A glycine, the one residue with no side chain, sits between a tyrosine and a histidine in a helix of the target, a PRC-barrel domain-containing protein. That helix and the loop after it form most of the site for a 65-residue helical minibinder.

Target sequence: MTTNPNATISKPSDSGRSIPPADDIRGRTVRDKDGAQLGKVHDLLIDAQDHRVRLLLVEHGGFLGLGATDSFIAVDDITTITDTVVNINHTREHVASAPACDPDLIDERSYHASIYGHYGSIPYWAAGYDYPGDYLGRTFMFM

Starting binder: SIYLSDEEADRIVDLFMDAYAAAAGKVSDAQYASYFKYYLEKNKPELSDEQIARLIRILLRKKNQ

Structure prediction before any mutation:
């Protein structure tokens, strides 16, 4: 396993940092805009600079056909979070057409931009960005 | 639909291009325009289809200069 000490985005297990229980939504069911299951939150991708969760790694369990087993979904695309469910503001079909999930590209700004562009969200590094923690309740309290 | 001055149109395009600069060289013009269209529809629902088409033309002109 290769560790990148200069990575700006990391998983909790790779960074050695713990997640406050209120922010740890791993294992919750992910549902699309219409209430259909998309899979489960497999992991979180955390900004090393400010410890904010930026992306979800969602495991679909084969729902999207050949080659589409996982997706990165920005926290900006969450509409609601409950104790058991994370609701996303996009259809299953729209998620299926996203850039392929490629962990080797996780530190590439262009790859992140393509994810945000696919979902129509302002990237977290852009002027005017508002972190969704203020309106998702206390989840993702690293502000 | 609302009036959209040349100055405001340029500002909207410039803000998007600045935010998405890292993607511009990695995707086709069609894909880049698609990102912008979805961004506009999601974040500026007051814009008409004609205004969106105008903004896309400005975007692609600037991208290819």
């Amino acid at each position: 396993m290769t560790t990148n000490p200069n990575a700006t985005i990391s998983k909790p297990s790779d960074s050695g940092r713990s997640i406050p229980p209120a922010d740890d939504i791993r294992g919750r069911t992910v549902r699309d805009k219409d209430g259909a299951q998309l899979g489960k939150v497999h992991d979180l991708l955390i900004d090393a600079q400010d410890h904010r969760v930026r992306l979800l790694l969602v495991e679909h369990g084969g729902f999207l056909g050949l080659g589409a087993t996982d997706s990165f979904i920005a926290v900006d695309d969450i509409t609601t979070i409950t104790d058991t469910v994370v609701n996303i503001n996009h259809t299953r079909e729209h998620v299926a057409s996203a850039p392929a999930c490629d962990p080797d590209l996780i530190d590439e700004r262009s790859y992140h931009a393509s994810i945000y562009g696919h979902y129509g969200s302002i990237p977290y590094w852009a002027a005017g960005y508002d972190y969704p923690g203020d309106y998702l309740g206390r989840t993702f309290m690293f502000m | 639909s609302i009036y959209l001055s040349d100055e405001e149109a340029d500002r909207i395009v410039d803000l998007f291009m600045d935010a998405y600069a890292a993607a511009a060289g990695k995707v086709s013009d069609a894909q880049y325009a698609s990102y912008f269209k979805y961004y506009l529809e999601k974040n500026k629902p007051e814009l008409s289809d004609e205004q969106i088409a105008r903004l896309i033309r400005i975007l692609l002109r600037k991208k290819n200069q």

All structures and binding effects described here are computed by structure prediction, not measured in a laboratory. Each variant is made from the running best, initially the starting binder, and compared with it. The glycine is G117, and every residue numbered above 65 belongs to the target.

## Variant 1: Y38N

What happens when Y38N replaces a ring in the binder's second helix with a small amide?

Predicted binding is far stronger, and this becomes the running best. Y38 hydrogen-bonds to target H90 and lies against H90, H94, H118 and Y119. N38 instead hydrogen-bonds to the backbone of G117 and H118, suggesting that a short polar group suits this end of the target helix better.

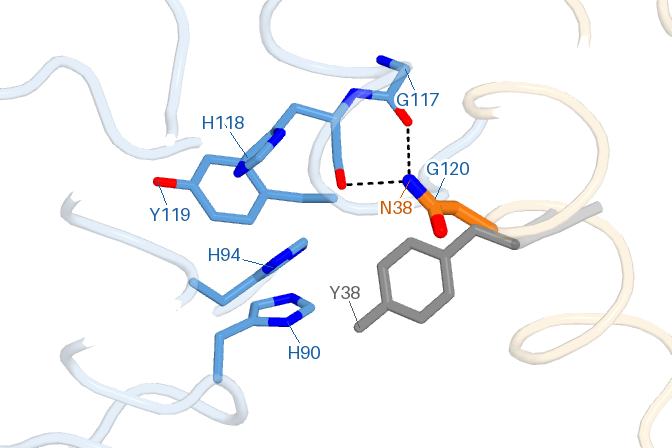
Y38N, with the old side chain in gray, the new in orange, and target residues including H90, G117 and H118 in blue. These views use one predicted model apiece and draw its polar contacts as dashes; the text counts only contacts that most of the models share.

## Variant 2: Y35T

How does Y35T, one turn earlier in the same helix, fare?

It comes out far behind in the prediction. Y35 rests on target S114 and G117, whereas the threonine variant cannot be placed reliably. A broad ring probably covers the space over the glycine as a short, branched side chain cannot.

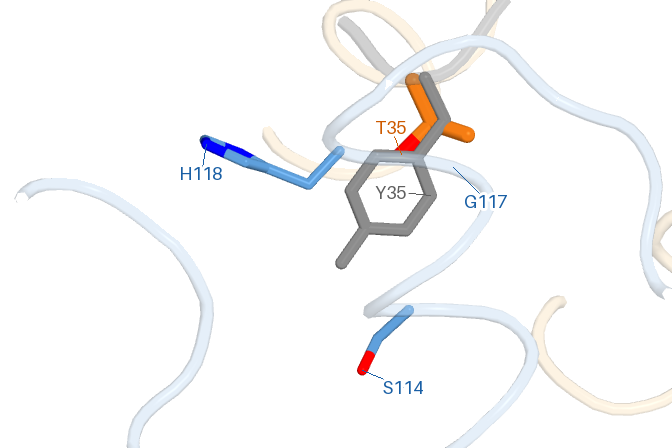
Y35T beside target S114, G117 and H118.

## Variant 3: Y20F

What is the effect of Y20F, which removes a hydroxyl in the first helix?

Predicted binding is stronger, so F20 joins N38 in the running best. The ring still meets target A113, Y116, G117 and P123, giving up a hydrogen bond to the S121 backbone and adding contact with I122. In this largely nonpolar patch, the bond may not repay the cost of stripping water from the hydroxyl.

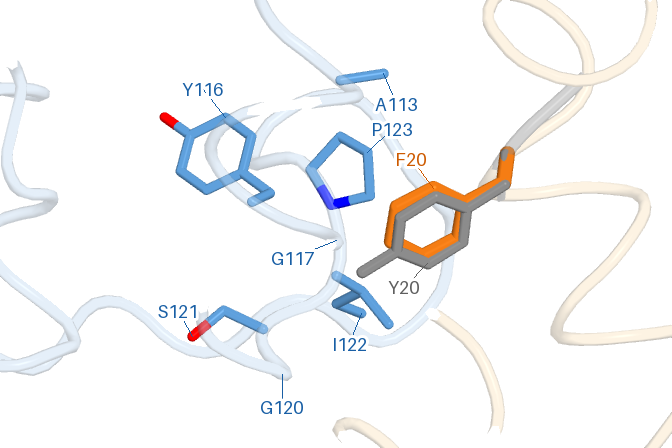
Y20F among target Y116, G117, S121, I122 and P123.

## Variant 4: Y35A and Y39F

Where do Y35A and Y39F, both in the second helix, leave the design?

They put it far behind in the prediction. Beforehand, Y35 covers target S114, G117 and H118, and Y39 touches I122; afterward, no dependable binding position emerges. Given Y35T, losing the ring at 35 is the likelier cause, though neither mutation is tested alone.

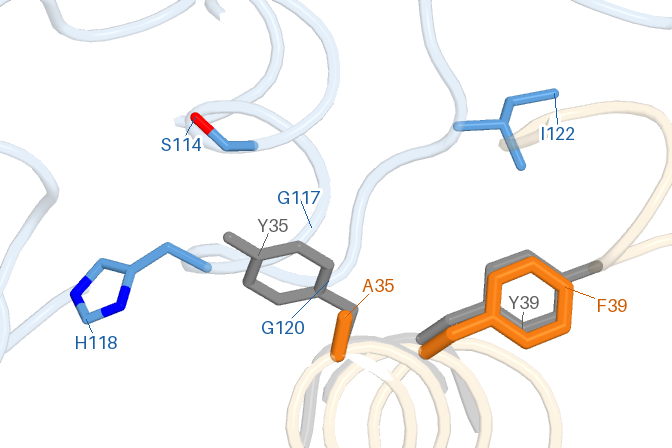
Y35A and Y39F near target S114, G117, H118 and I122.

## Variant 5: S34Q

What follows when S34Q lengthens a polar side chain in the second helix?

Predicted binding is about the same, and S34 stays. Neither serine nor glutamine keeps in contact with the target, which plausibly explains the indifference.

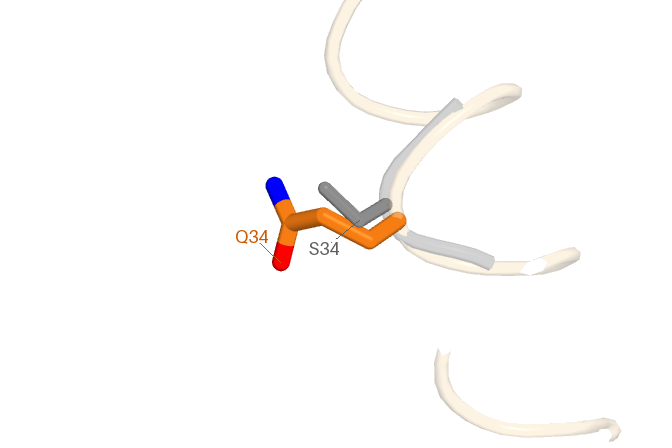
S34Q, with no target residue near enough to draw.

## Variant 6: K26S and Q31V

How does the binder respond to K26S in a loop and Q31V in the second helix?

The pair comes out roughly level in the prediction and is not kept. K26 leans on target S110, which serine only grazes, and position 31 has no lasting contact either way. Binder F20 also loses target A113, so these two contacts appear to matter little.

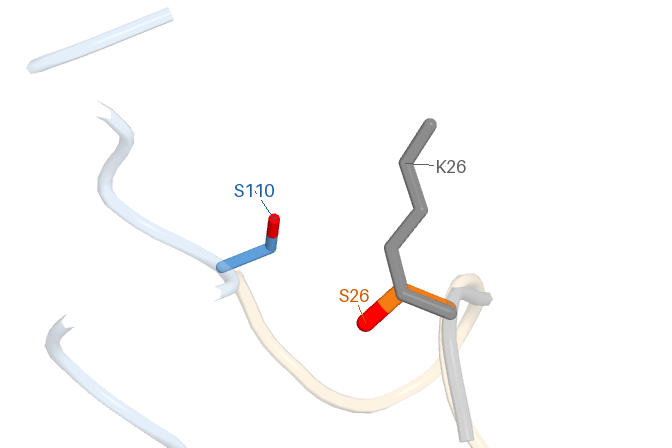
K26S next to target S110.

## Variant 7: A19Y and A23L

What comes of enlarging two first-helix alanines with A19Y and A23L?

The variant comes out ahead in the prediction, and both mutations enter the running best. A19 touches target I122, while Y19 also reaches A126. A23 only brushes S110 and A113, while L23 settles against both and S114. The added packing seems to outweigh binder F20's loss of A113 and I122, but the credit cannot be divided between the mutations.

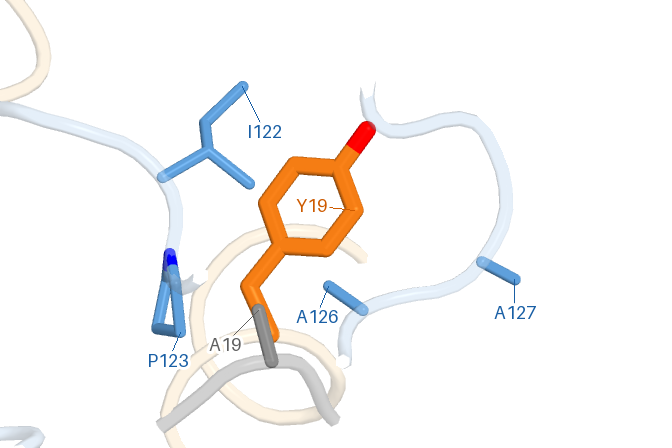
A19Y by target I122, P123, A126 and A127.

## Variant 8: A22W

What does A22W, enlarging another alanine in that helix, do?

It makes predicted binding far weaker, so A22 remains. Both side chains touch target R109. Elsewhere, binder Y39 loses I122, while Y19 gains P123 and F20 regains A113. The bulky ring may nudge the binder out of position, but the contacts alone do not explain so large a drop.

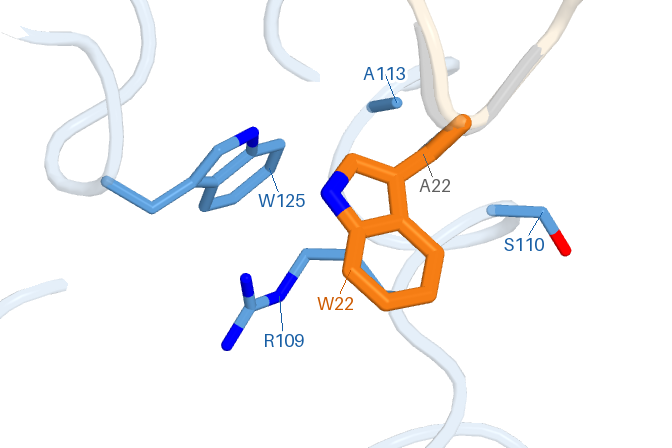
A22W near target R109, S110, A113 and W125.

## Variant 9: K42D

How does K42D, a charge reversal in the second helix, turn out?

Predicted binding is far weaker. K42 forms a salt bridge with target D77, lies against G120 and hydrogen-bonds to S121. With aspartate, the binder's placement becomes uncertain. The shorter, negative side chain cannot make that salt bridge and is probably repelled by target D76 and D77.

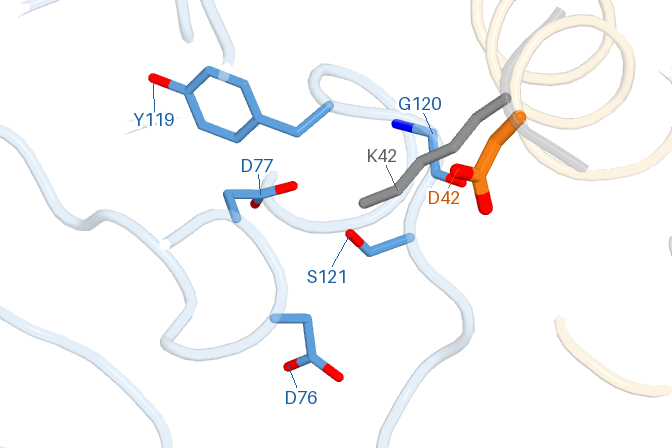
K42D, laid onto the earlier design's pose, with target D76, D77, G120 and S121.

## Variant 10: Y19W

What changes when Y19W puts a larger aromatic group in the first helix?

Predicted binding hardly moves, and the running best keeps Y19. Tryptophan holds the same contacts with target I122 and A126 and adds a hydrogen bond to the A127 backbone, while binder F20 regains A113. Extra contacts do not necessarily bring an advantage.

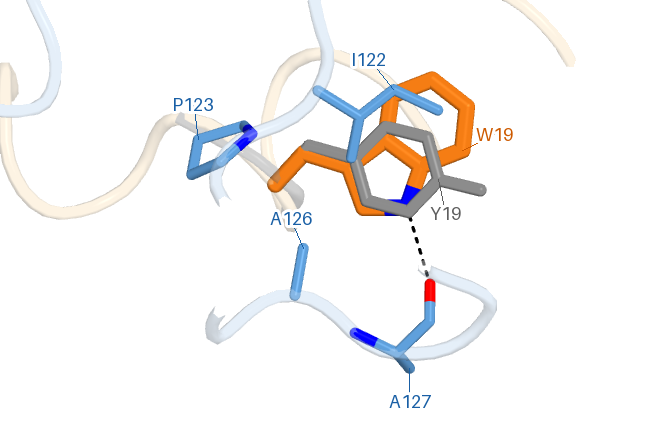
Y19W alongside target I122, A126 and A127.

## Variant 11: Y19K and K42A

What if Y19K adds a lysine to the first helix while K42A removes one from the second?

The prediction puts this variant far behind. Y19's ring against target I122 and A126 is gone, as are K42's bonds to D77 and S121, and no trustworthy arrangement results. Losing the salt bridge would fit the K42D result, but either mutation could contribute.

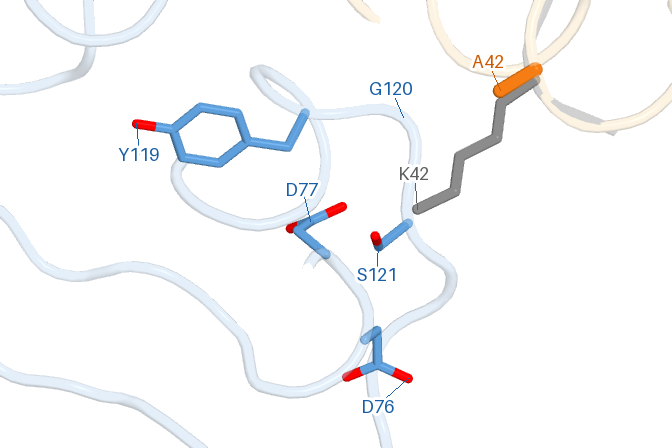
K42A, superimposed on the earlier design's pose, near target D77, G120 and S121.

## Variant 12: Y19R and F20L

How do Y19R and F20L, replacing adjacent rings in the first helix, affect the design?

Together they leave predicted binding far weaker. In the running best, Y19 meets target I122 and A126, and F20 meets Y116, G117 and P123; the variant has no reliable fit. Arginine's charge may suit the nonpolar loop patch poorly, and leucine lacks a flat face, but their effects are not separated.

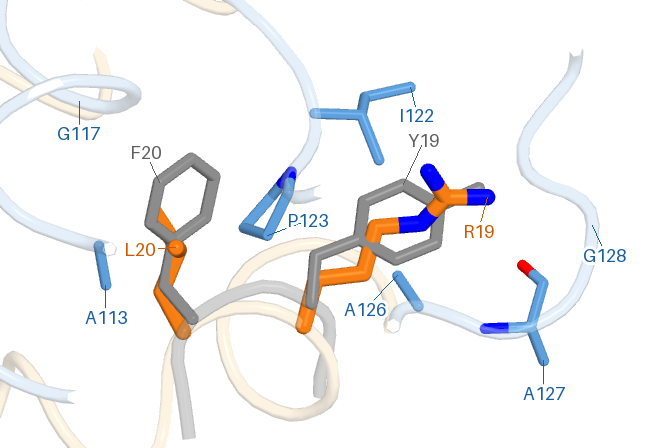
Y19R and F20L, laid onto the earlier design's pose, with target G117, I122, P123 and A126.

## Variant 13: L23I

Where does L23I, a swap between isomers in the first helix, land?

It comes out behind in the prediction, so L23 stays. Isoleucine keeps leucine's contacts with target S110 and A113 but misses S114, although binder F20 regains A113. Branching closer to the backbone probably fits this helix face less well.

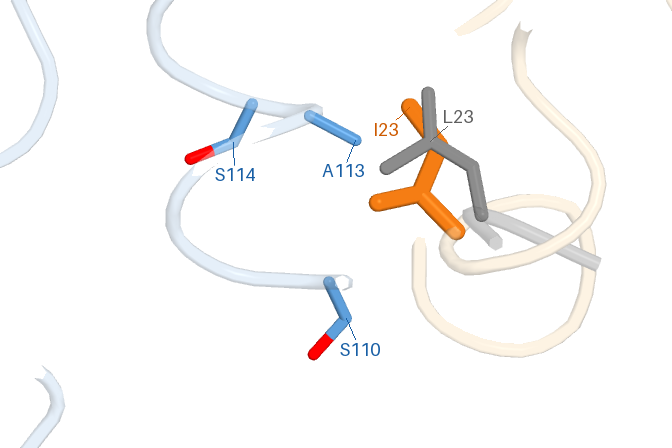
L23I beside target S110, A113 and S114.

## Variant 14: F20T

What results when F20T puts a small polar residue in the first helix?

Predicted binding is far weaker, and F20 is retained. Phenylalanine nestles against target Y116, G117 and P123, whereas threonine makes no sustained contact. Binder Y19 picks up P123, which apparently cannot make up for the vacated patch.

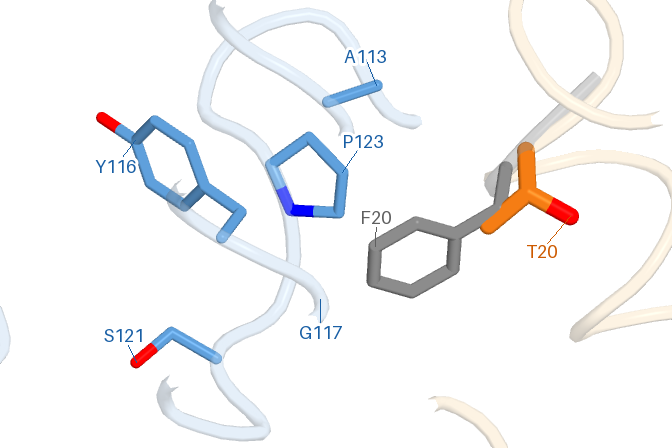
F20T near target Y116, G117 and P123.

## Variant 15: N64H

How does N64H, in the binder's third helix, compare?

It roughly ties with the running best in the prediction and is not carried forward. Neither asparagine nor histidine steadily engages the target, so this position seems to lie outside the interface.

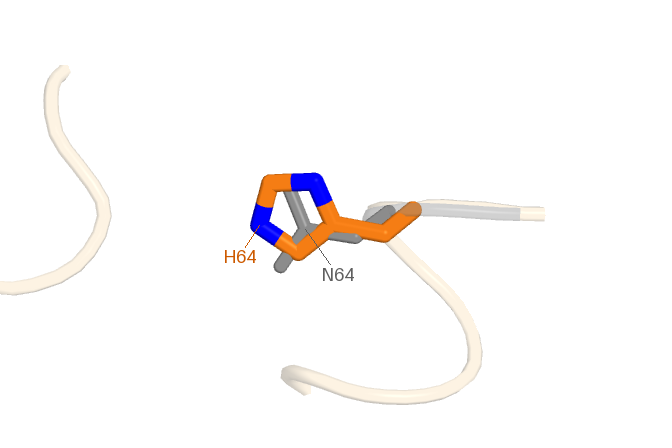
N64H, with no target residue close enough to show.

## Variant 16: Y19N and A22Q

What happens when Y19N and A22Q place two amides in the first helix?

Predicted binding is weaker, and the running best stands. Like tyrosine, N19 touches target I122 and A126. Q22 keeps alanine's contact with R109 and adds W125, and binder F20 gains I122. The contacts do not explain the decline; thinner nonpolar coverage at 19 or extra bulk at 22 might.

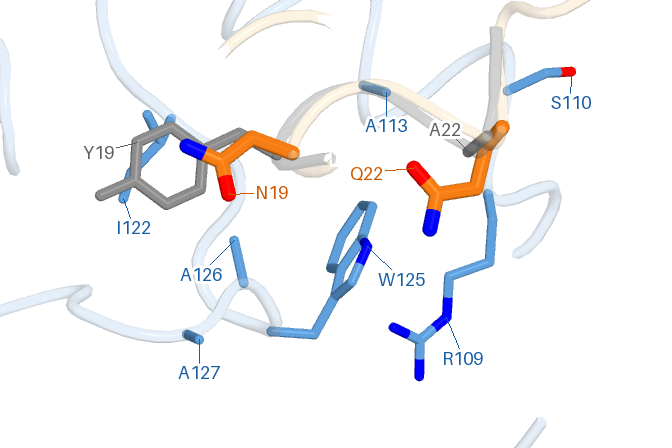
Y19N and A22Q with target R109, I122, W125 and A126.

## The overall best

The best design carries A19Y, Y20F, A23L and Y38N. Its predicted binding is far stronger than that of the starting binder, and its interface is modelled with confidence.

Final sequence: SIYLSDEEADRIVDLFMDYFAALAGKVSDAQYASYFKNYLEKNKPELSDEQIARLIRILLRKKNQ

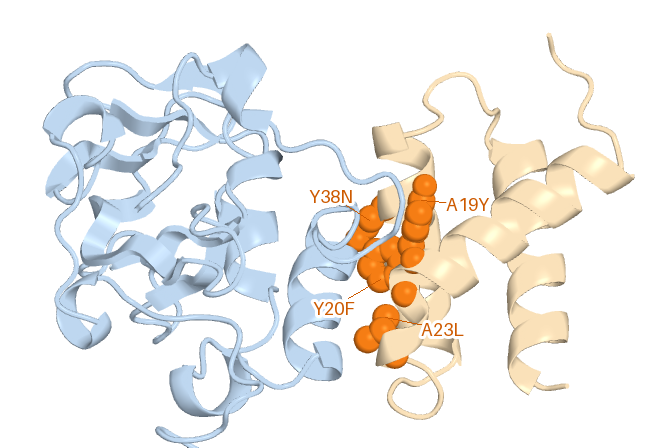
The whole final complex, with the target in pale blue, the binder in pale orange, and side chains that differ from the start as orange spheres.

## What this target wants

The predictions favor aromatic rings around target G117: phenylalanine at binder position 20 and tyrosine at 35. Nearby, they favor leucine over isoleucine at 23, against target S110, A113 and S114. At 19, tyrosine and tryptophan serve about equally against target I122 and A126.

Among polar contacts, they favor a short amide at 38, bonding to the target backbone at G117 and H118, and a lysine at 42, paired with target D77. Binder Y39 on I122 and N43, hydrogen-bonded to the G120 backbone, also take part, though neither is tested alone.

The changes to avoid, by these predictions, are small residues at 20 or 35, tyrosine at 38, a negative charge at 42, and a bulky ring in place of alanine at 22. The mutations tried at 26, 31, 34 and 64 make little difference to predicted binding.